Interviewer: The target is an Asp23/Gls24 family envelope stress response protein from Bacillaceae.

Target sequence: MSEGALLRVGDISTLGKVEIAPEVLEVIASIAAEKVPGVASMRGNFASDVAERLGKKTHGKGIKLELSEKAVDIEVYIVITFGYTIPTIAKQLQEHVKQAIETMTGIRISQVNVHVVGVNTIPAAEGQKAEDTE

Starting minibinder: MIELKDLEKYKDKFPLAYQRAANLIELSDKFLPDAKVSYVEEDNILKIILQLSENSKIEAYAKDGIIYIELKED

Predicted structure:
Amino acid sequence: MSEGALLRVGDISTLGKVEIAPEVLEVIASIAAEKVPGVASMRGNFASDVAERLGKKTHGKGIKLELSEKAVDIEVYIVITFGYTIPTIAKQLQEHVKQAIETMTGIRISQVNVHVVGVNTIPAAEGQKAEDTE
Amino acid sequence: MIELKDLEKYKDKFPLAYQRAANLIELSDKFLPDAKVSYVEEDNILKIILQLSENSKIEAYAKDGIIYIELKED
């Protein structure tokens, strides 16, 4: 069974018509979300967790797309790093994911909904991150 | 990592792919610092490649006025 069907986007795109594989959106969203300070990891589903334990790459971890007639909604499932506040992470994550997808594709994202499914206590050596604040 | 000026020779021949290259370089710089942008010309198509890992990449190209963006693994 092929998941190679392309999501057609671009009736409203100023860059022309765009046909994009849905898994591309999932991968971009997952990577952008992982870069937000305070996100410890993306929550995988059972199949992707098994693949990772076997050493296989997984992409789009923690992302579900909800497609409607004129909108793309994104559900994001994360484990946060202890010591960060959920409202702050959620707002930054929503902005980063939306921006990354819109930059790549021109697709307008209606909503990015963030689901915190766990908290990770990080080993001290990797738990400190310089925040890029002015 | 390539810069958009490295693709300037393709701007007139592949304008849609050139625009995608600009977008992918921006995406890489802002959100995907570990990814590498490259390109290949084959079969009269300029394909812009964003390498995500050793075995995974996003390919963007334009054909007949339609922009295709695909995930390739392995």

Designer: All structures and binding changes here are computed predictions, not measurements.

Interviewer: Can you tell me whether Leu52Asn improves the binder's affinity?

Designer: No, predicted affinity drops sharply. Leu52, on the binder's second strand, only grazes target Val27 and Ile31, yet the mutant has no reliable docked structure. A polar amide may disturb the binder's own packing beside that hydrophobic patch.

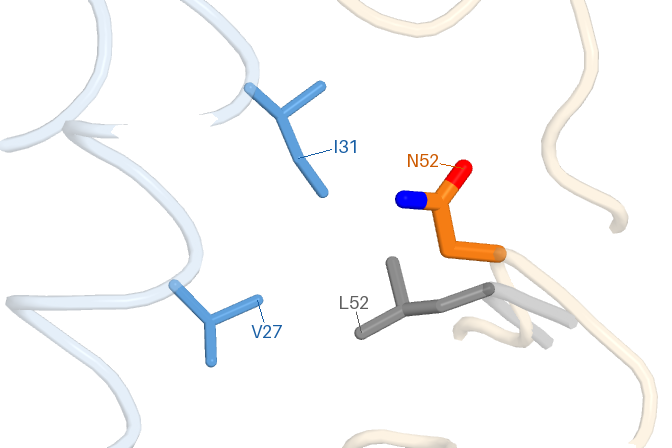
Leu52Asn near target Val27 and Ile31, with the old side chain gray, the new one orange and target residues blue. Each close-up shows one of several predicted models, with close polar atoms joined by dashes; the text follows the consensus of the predictions, so the two can differ.

Interviewer: Where does Leu32Glu/Ile66Asp/Ile67Phe land relative to the reference, our best design so far?

Designer: Far below it, with no dependable predicted pose. In the reference, loop residue Leu32 rests on target Ile31. On the fourth strand, Ile66 contacts target Glu19, while Ile67 packs on target Val18 and makes backbone hydrogen bonds with Lys17 and Glu19. Asp66 might repel that glutamate, but no single mutation can be blamed.

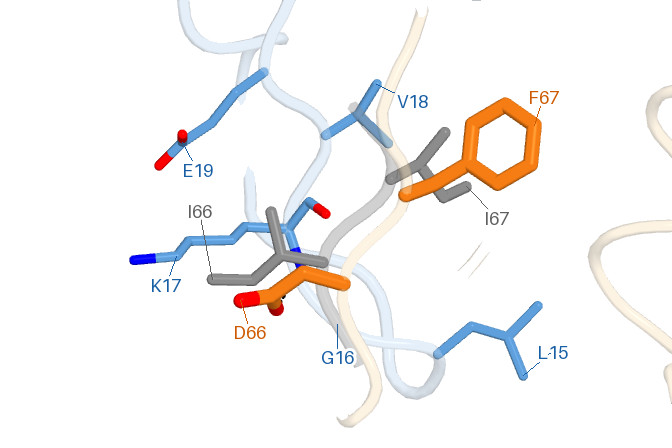
Ile66Asp and Ile67Phe beside target Lys17, Val18 and Glu19.

Interviewer: Is binding lower or higher after Asn55Asp?

Designer: Neither; predicted binding is essentially the same. This loop position makes no lasting target contact with either side chain, so the added charge has no steady partner.

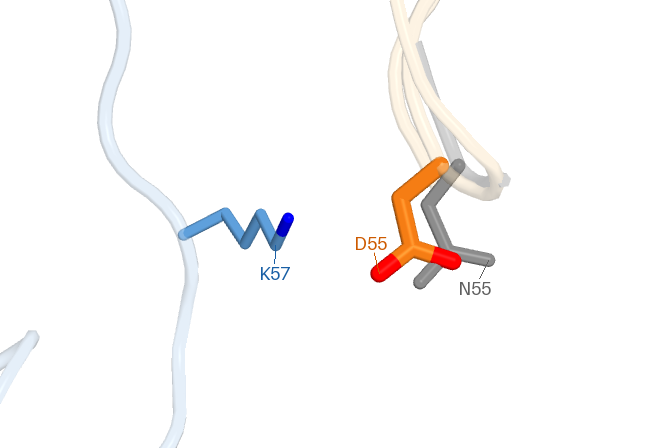
Asn55Asp near target Lys57.

Interviewer: Is Ser56Tyr expected to increase affinity?

Designer: No change is expected. Ser56, on the third strand, has no consistent target contact. Tyrosine reaches target His59, but that extra packing apparently adds little.

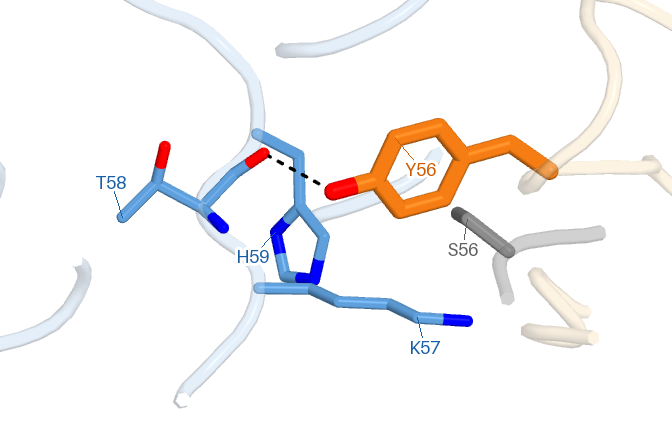
Ser56Tyr with target Lys57, Thr58 and His59.

Interviewer: Does Leu16Phe/Asn23Arg/Glu70Arg improve affinity?

Designer: No, computed affinity falls steeply, and the mutant cannot be placed with confidence. On the second helix, Leu16 skims target Leu15, and Asn23 skims target Thr103 and Met104. Glu70, on the fourth strand, brushes target Ala21 and Val24. Added bulk or positive charge could be responsible; such light contacts don't settle it.

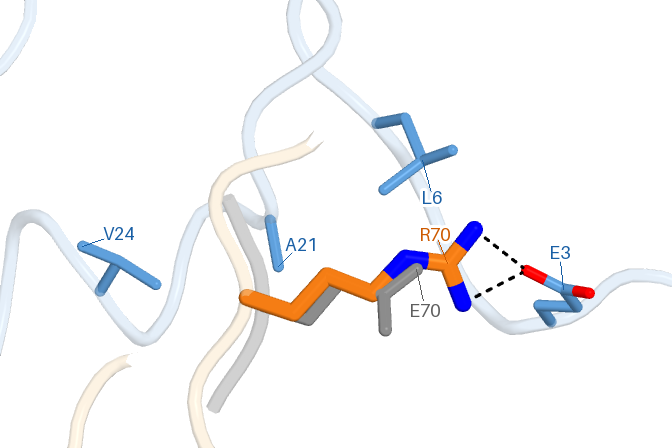
Glu70Arg near target Leu6, Ala21 and Val24.

Interviewer: Where does Leu24Phe land against the reference?

Designer: Above it in the predictions, so it becomes the reference. Both side chains pack against target Met104 from the second helix, though binder Ile69 now loses its contact with that methionine. The broad aromatic ring plausibly fits the flexible, sulfur-containing side chain better.

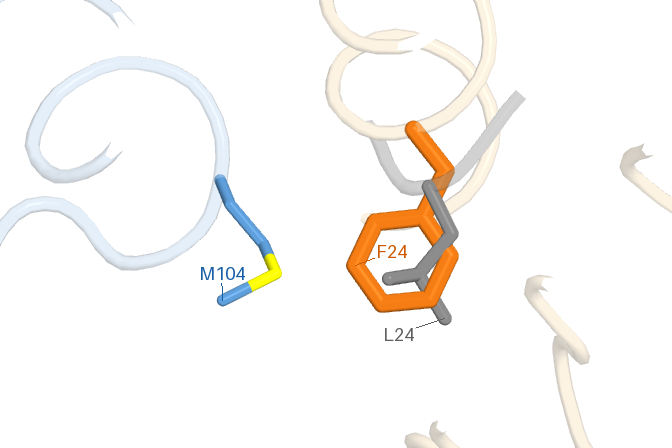
Leu24Phe against target Met104.

Interviewer: Is binding lower or higher after Asn23Gln/Leu32Ile/Leu50Thr?

Designer: Much lower, by prediction, and no convincing complex forms. In the reference, Asn23 lightly touches target Thr103 and Met104, Leu32 packs on target Ile31, and Leu50, on the second strand, grazes target Ile28. Threonine might weaken the binder's core, or isoleucine's branching might reshape the loop, but the effects can't be separated.

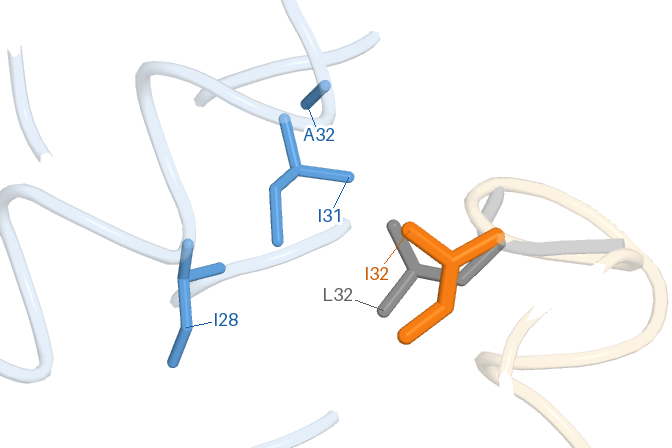
Leu32Ile near target Ile28, Ile31 and Ala32.

Interviewer: Is Tyr68Lys expected to increase affinity?

Designer: No, it is expected to hold steady. On the fourth strand, tyrosine's packing against target Glu19 gives way to a salt bridge with the same residue. The two seem an even trade, perhaps because water competes for exposed charges.

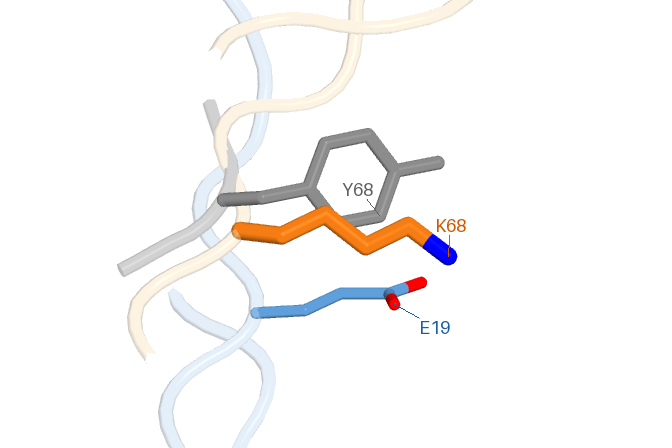
Tyr68Lys beside target Glu19.

Interviewer: Can you tell me whether Glu26Lys/Leu27Phe/Ser56Leu improves affinity?

Designer: Yes, predicted affinity improves, and all three carry forward. On the second helix, position 26 lets go of target Thr103, while position 27 shifts from target Ile28, Ala100 and Met104 to Thr103 and Met104. Leu56 newly reaches target His59. Binder Arg20 gains a hydrogen bond to the backbone of target Met104, while binder Asp34 loses its salt bridge to target Lys35. Better nonpolar packing may contribute, but no one mutation earns the credit.

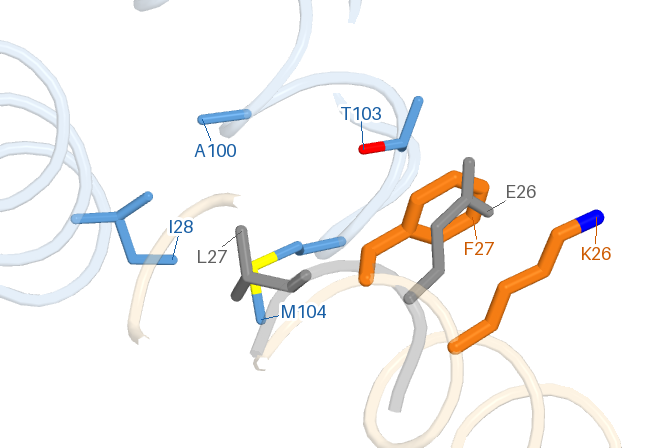
Glu26Lys and Leu27Phe with target Ile28, Ala100, Thr103 and Met104.

Interviewer: Where does Ile69Arg land?

Designer: Far below the reference, without a trustworthy predicted pose. Ile69 sits on the fourth strand among target Val18, Ile20, Val24 and Thr105, and its backbone hydrogen-bonds to target Glu19 and Ala21. A long, charged side chain probably cannot enter that largely hydrophobic site without upsetting the strand pairing.

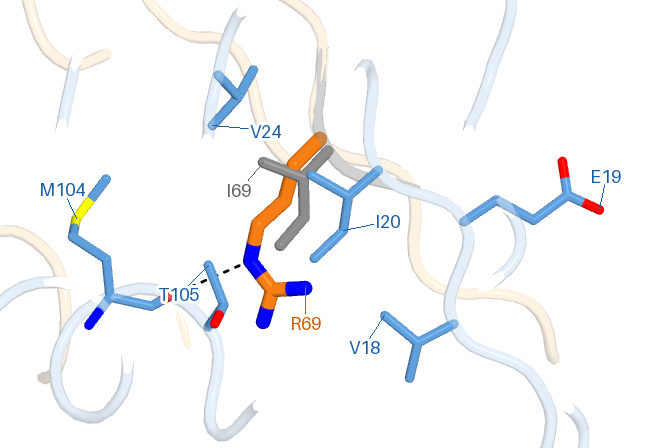
Ile69Arg among target Val18, Ile20, Val24 and Thr105.

Interviewer: Is binding lower or higher after Phe31Ala?

Designer: Lower, as modelled. From the second helix, Phe31 covers target His96, Gln99, Ala100 and Met104. Alanine only brushes target Ile31 and Lys35, so the likely cost is the ring's broad contact with a target helix.

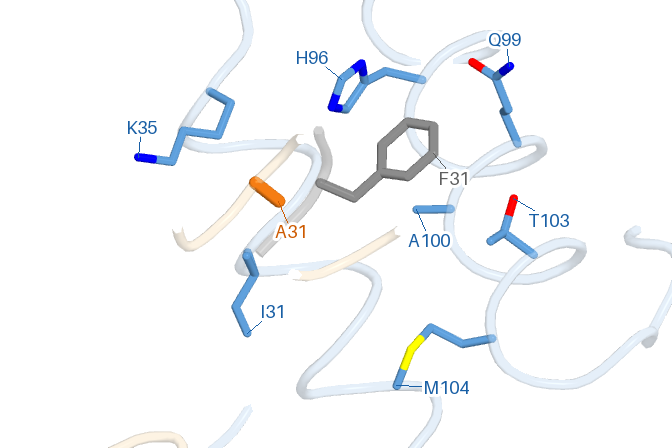
Phe31Ala with target His96, Gln99, Ala100 and Met104.

Interviewer: Is Leu32Gly expected to increase affinity?

Designer: No, a decrease is expected. In this reference Leu32 packs on target Ile28, Ile31 and Met104, whereas glycine scarcely reaches target Lys35. Binder Phe31 also loses target His96. New contacts from binder Asn23 to target Thr103, and binder Phe27 to target Gln99, apparently cannot offset the lost packing and a possibly looser loop.

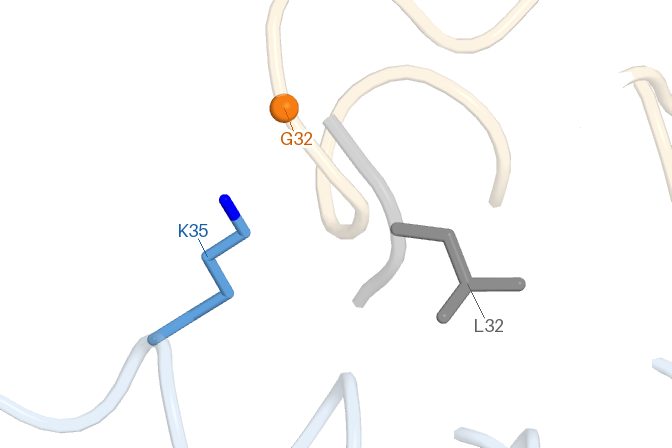
Leu32Gly near target Lys35.

Interviewer: Does Phe27Ala improve affinity?

Designer: No, predicted affinity is steady, and Phe27 stays. Alanine still contacts target Thr103 and Met104, and binder Asp34 regains its salt bridge to target Lys35. This position seems close enough to the target for a methyl group to suffice.

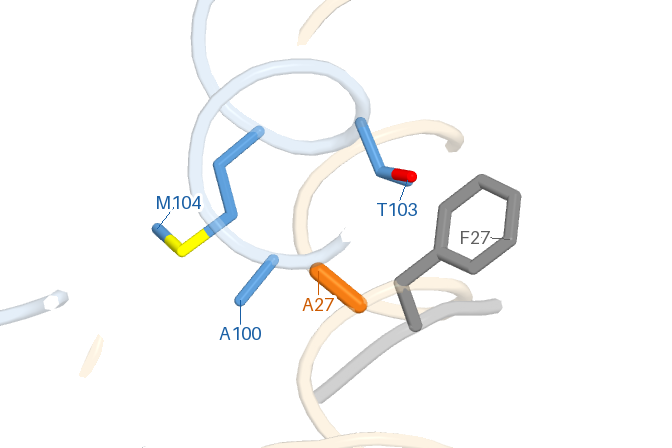
Phe27Ala against target Ala100, Thr103 and Met104.

Interviewer: Where does Phe27Ile/Leu32Gln/Ile69Val land relative to the reference?

Designer: Far below it in the predictions. Ile27 keeps target Thr103 and Met104, but Gln32 trades leucine's packing for glancing contact with target Ile31 and Lys35. Val69 retains the backbone hydrogen bonds and target Ile20 and Val24, while losing Val18 and Thr105. Thinner packing at binder positions 32 and 69 is a plausible cause, though neither mutation is isolated.

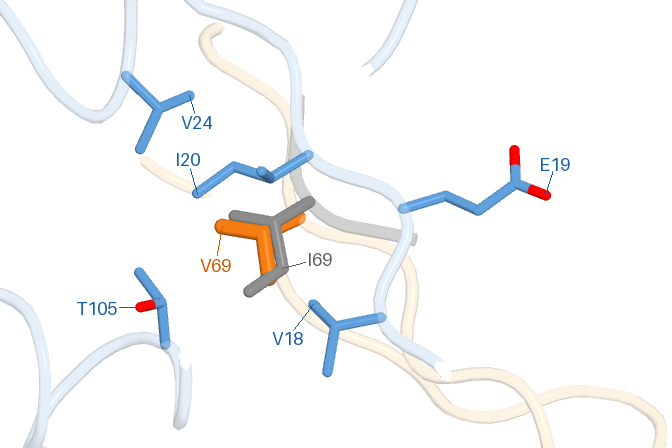
Ile69Val among target Val18, Ile20, Val24 and Thr105.

Interviewer: Is binding lower or higher after Ile58Thr/Ile69Lys/Lys72Arg?

Designer: Predicted binding is far lower, with no credible docking. Ile58, on the third strand, normally packs on target Val24 and Ile28, while Lys72 has no steady target contact. Lysine at 69 brings charge to the same hydrophobic site as arginine did, making it a suspect, although the more polar Thr58 could also contribute.

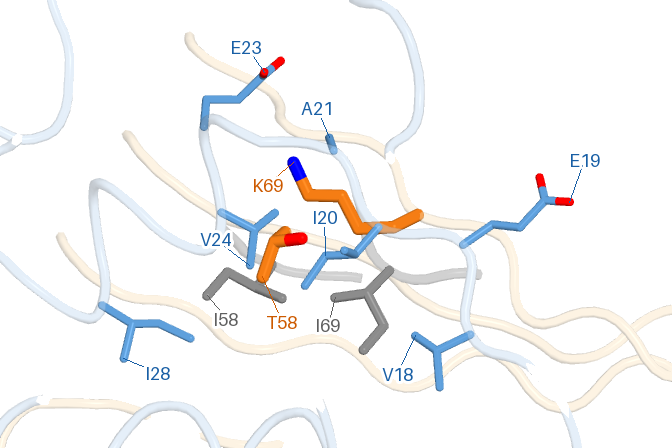
Ile58Thr and Ile69Lys near target Val18, Ile20, Val24 and Ile28.

Interviewer: Is Arg20Met expected to increase affinity?

Designer: Yes, an increase is expected, making this the new reference. From the second helix, Arg20 hydrogen-bonds to the backbones of target Met104 and Thr105 and packs on the latter. Methionine only grazes target Leu15 and Met104, but binder Asn23 now packs on Met104 and hydrogen-bonds to its backbone. Asparagine may supply that bond without the cost of partly burying a charge.

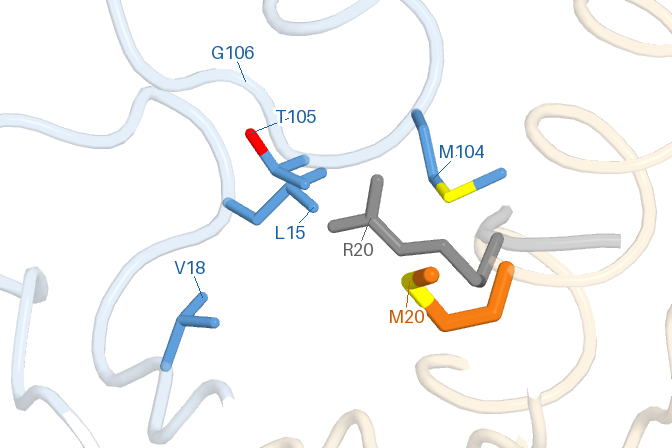
Arg20Met near target Leu15, Met104 and Thr105.

Interviewer: Can you tell me whether Leu32Arg improves affinity?

Designer: No, computed affinity holds level, so leucine stays. Both residues pack on target Ile31, arginine presumably through its long hydrocarbon stem, which glycine lacks. Binder Leu50 and Leu52 pick up target Met104 and Ile31 respectively, while binder Asn23 loses its hydrogen bond.

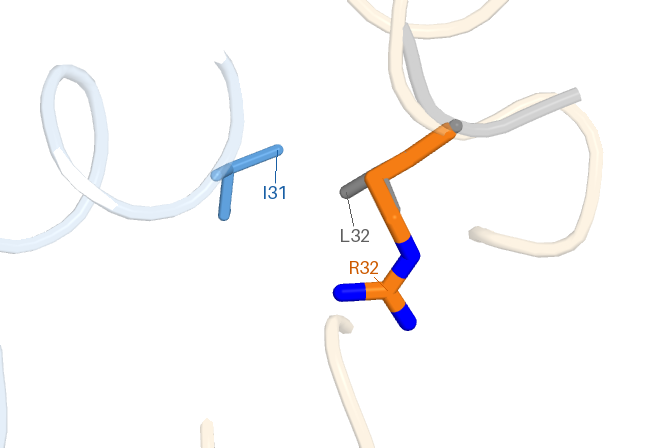
Leu32Arg against target Ile31.

Interviewer: Where does Asn23Gln/Glu73Asp/Asp74Leu land?

Designer: Below the reference, as modelled. Gln23 packs on target Leu15 and Met104 but lacks asparagine's hydrogen bond to the Met104 backbone. At the end of the fourth strand, Asp73 still hydrogen-bonds to target His59, with its packing moving there from Lys57. Position 74 makes no steady contact either way. Binder Gln19 replaces Ile67 against target Leu15, and binder Leu50 gains target Met104. The lost bond might matter, but Leu32Arg loses it too without a net penalty, so the cause is uncertain.

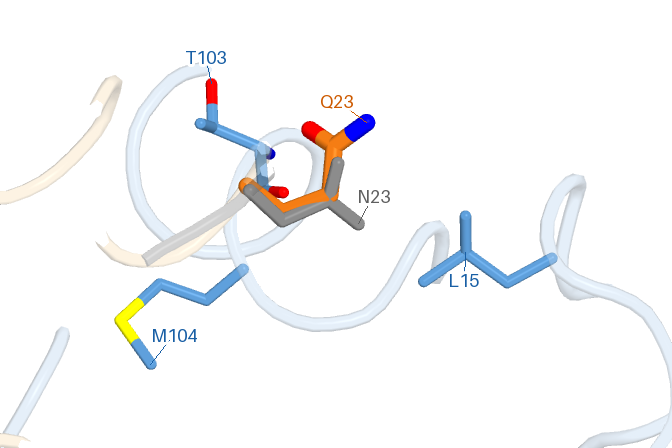
Asn23Gln with target Leu15, Thr103 and Met104.

Interviewer: Is binding lower or higher after Met1Gly?

Designer: Higher, by prediction, and the mutation is kept. Neither residue at the binder's N-terminus has a steady target contact, so the contacts don't explain the gain.

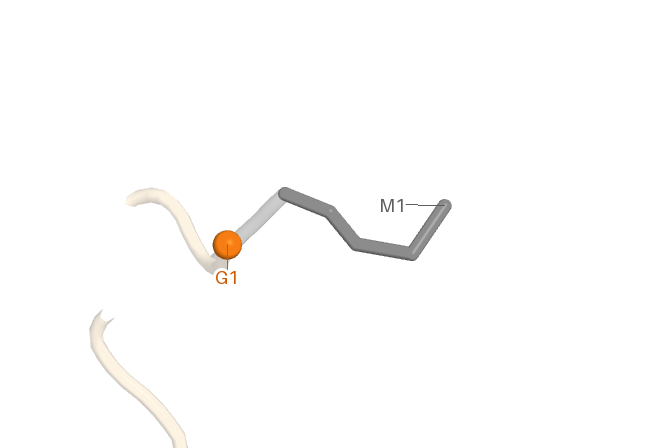
Met1Gly, with no target residue close enough to be drawn.

Interviewer: Which design is best overall?

Designer: That last mutant, which carries Met1Gly/Arg20Met/Leu24Phe/Glu26Lys/Leu27Phe/Ser56Leu. It is predicted to bind far better than the starting design, with a confidently modelled interface.

Final sequence: GIELKDLEKYKDKFPLAYQMAANFIKFSDKFLPDAKVSYVEEDNILKIILQLSENLKIEAYAKDGIIYIELKED

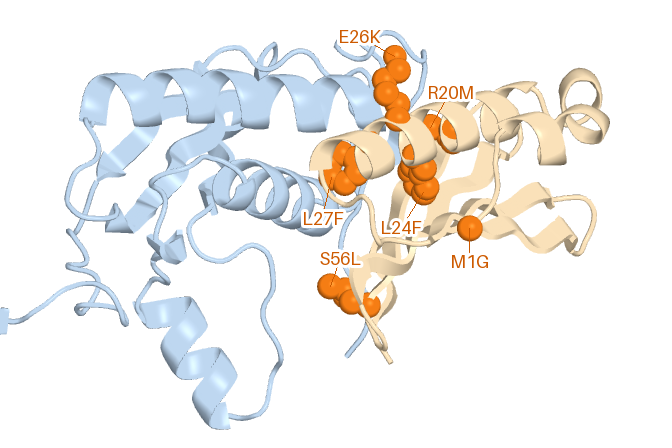
The final complex, with the target pale blue, the binder pale orange and side chains differing from the start as orange spheres.

Interviewer: What does this target want from a binder?

Designer: The predictions favor an edge strand paired with the target's backbone, alongside hydrophobic packing on its helices. Binder Ile67 and Ile69 make the backbone hydrogen bonds to target Lys17, Glu19 and Ala21. Position 69 is best left as isoleucine, filling the site around target Val18, Ile20 and Val24, with binder Ile58 and Leu71 extending the nonpolar surface. Position 68 accepts tyrosine or lysine against target Glu19.

On the binder's second helix, the predictions favor phenylalanine at 24 against target Met104, and a large ring at 31 against target His96 and Ala100. Methionine is preferred to arginine at 20, with Asn23 bonding to the target's backbone instead. Position 27 tolerates small or large nonpolar residues, and loop position 32 suits a side chain that packs on target Ile31, as leucine and arginine do.

They argue against charge at binder position 69, stripping the side chain from 31 or 32, and making Leu52 polar, however slight its target contact looks. An added salt bridge or peripheral contact does not by itself promise stronger predicted binding.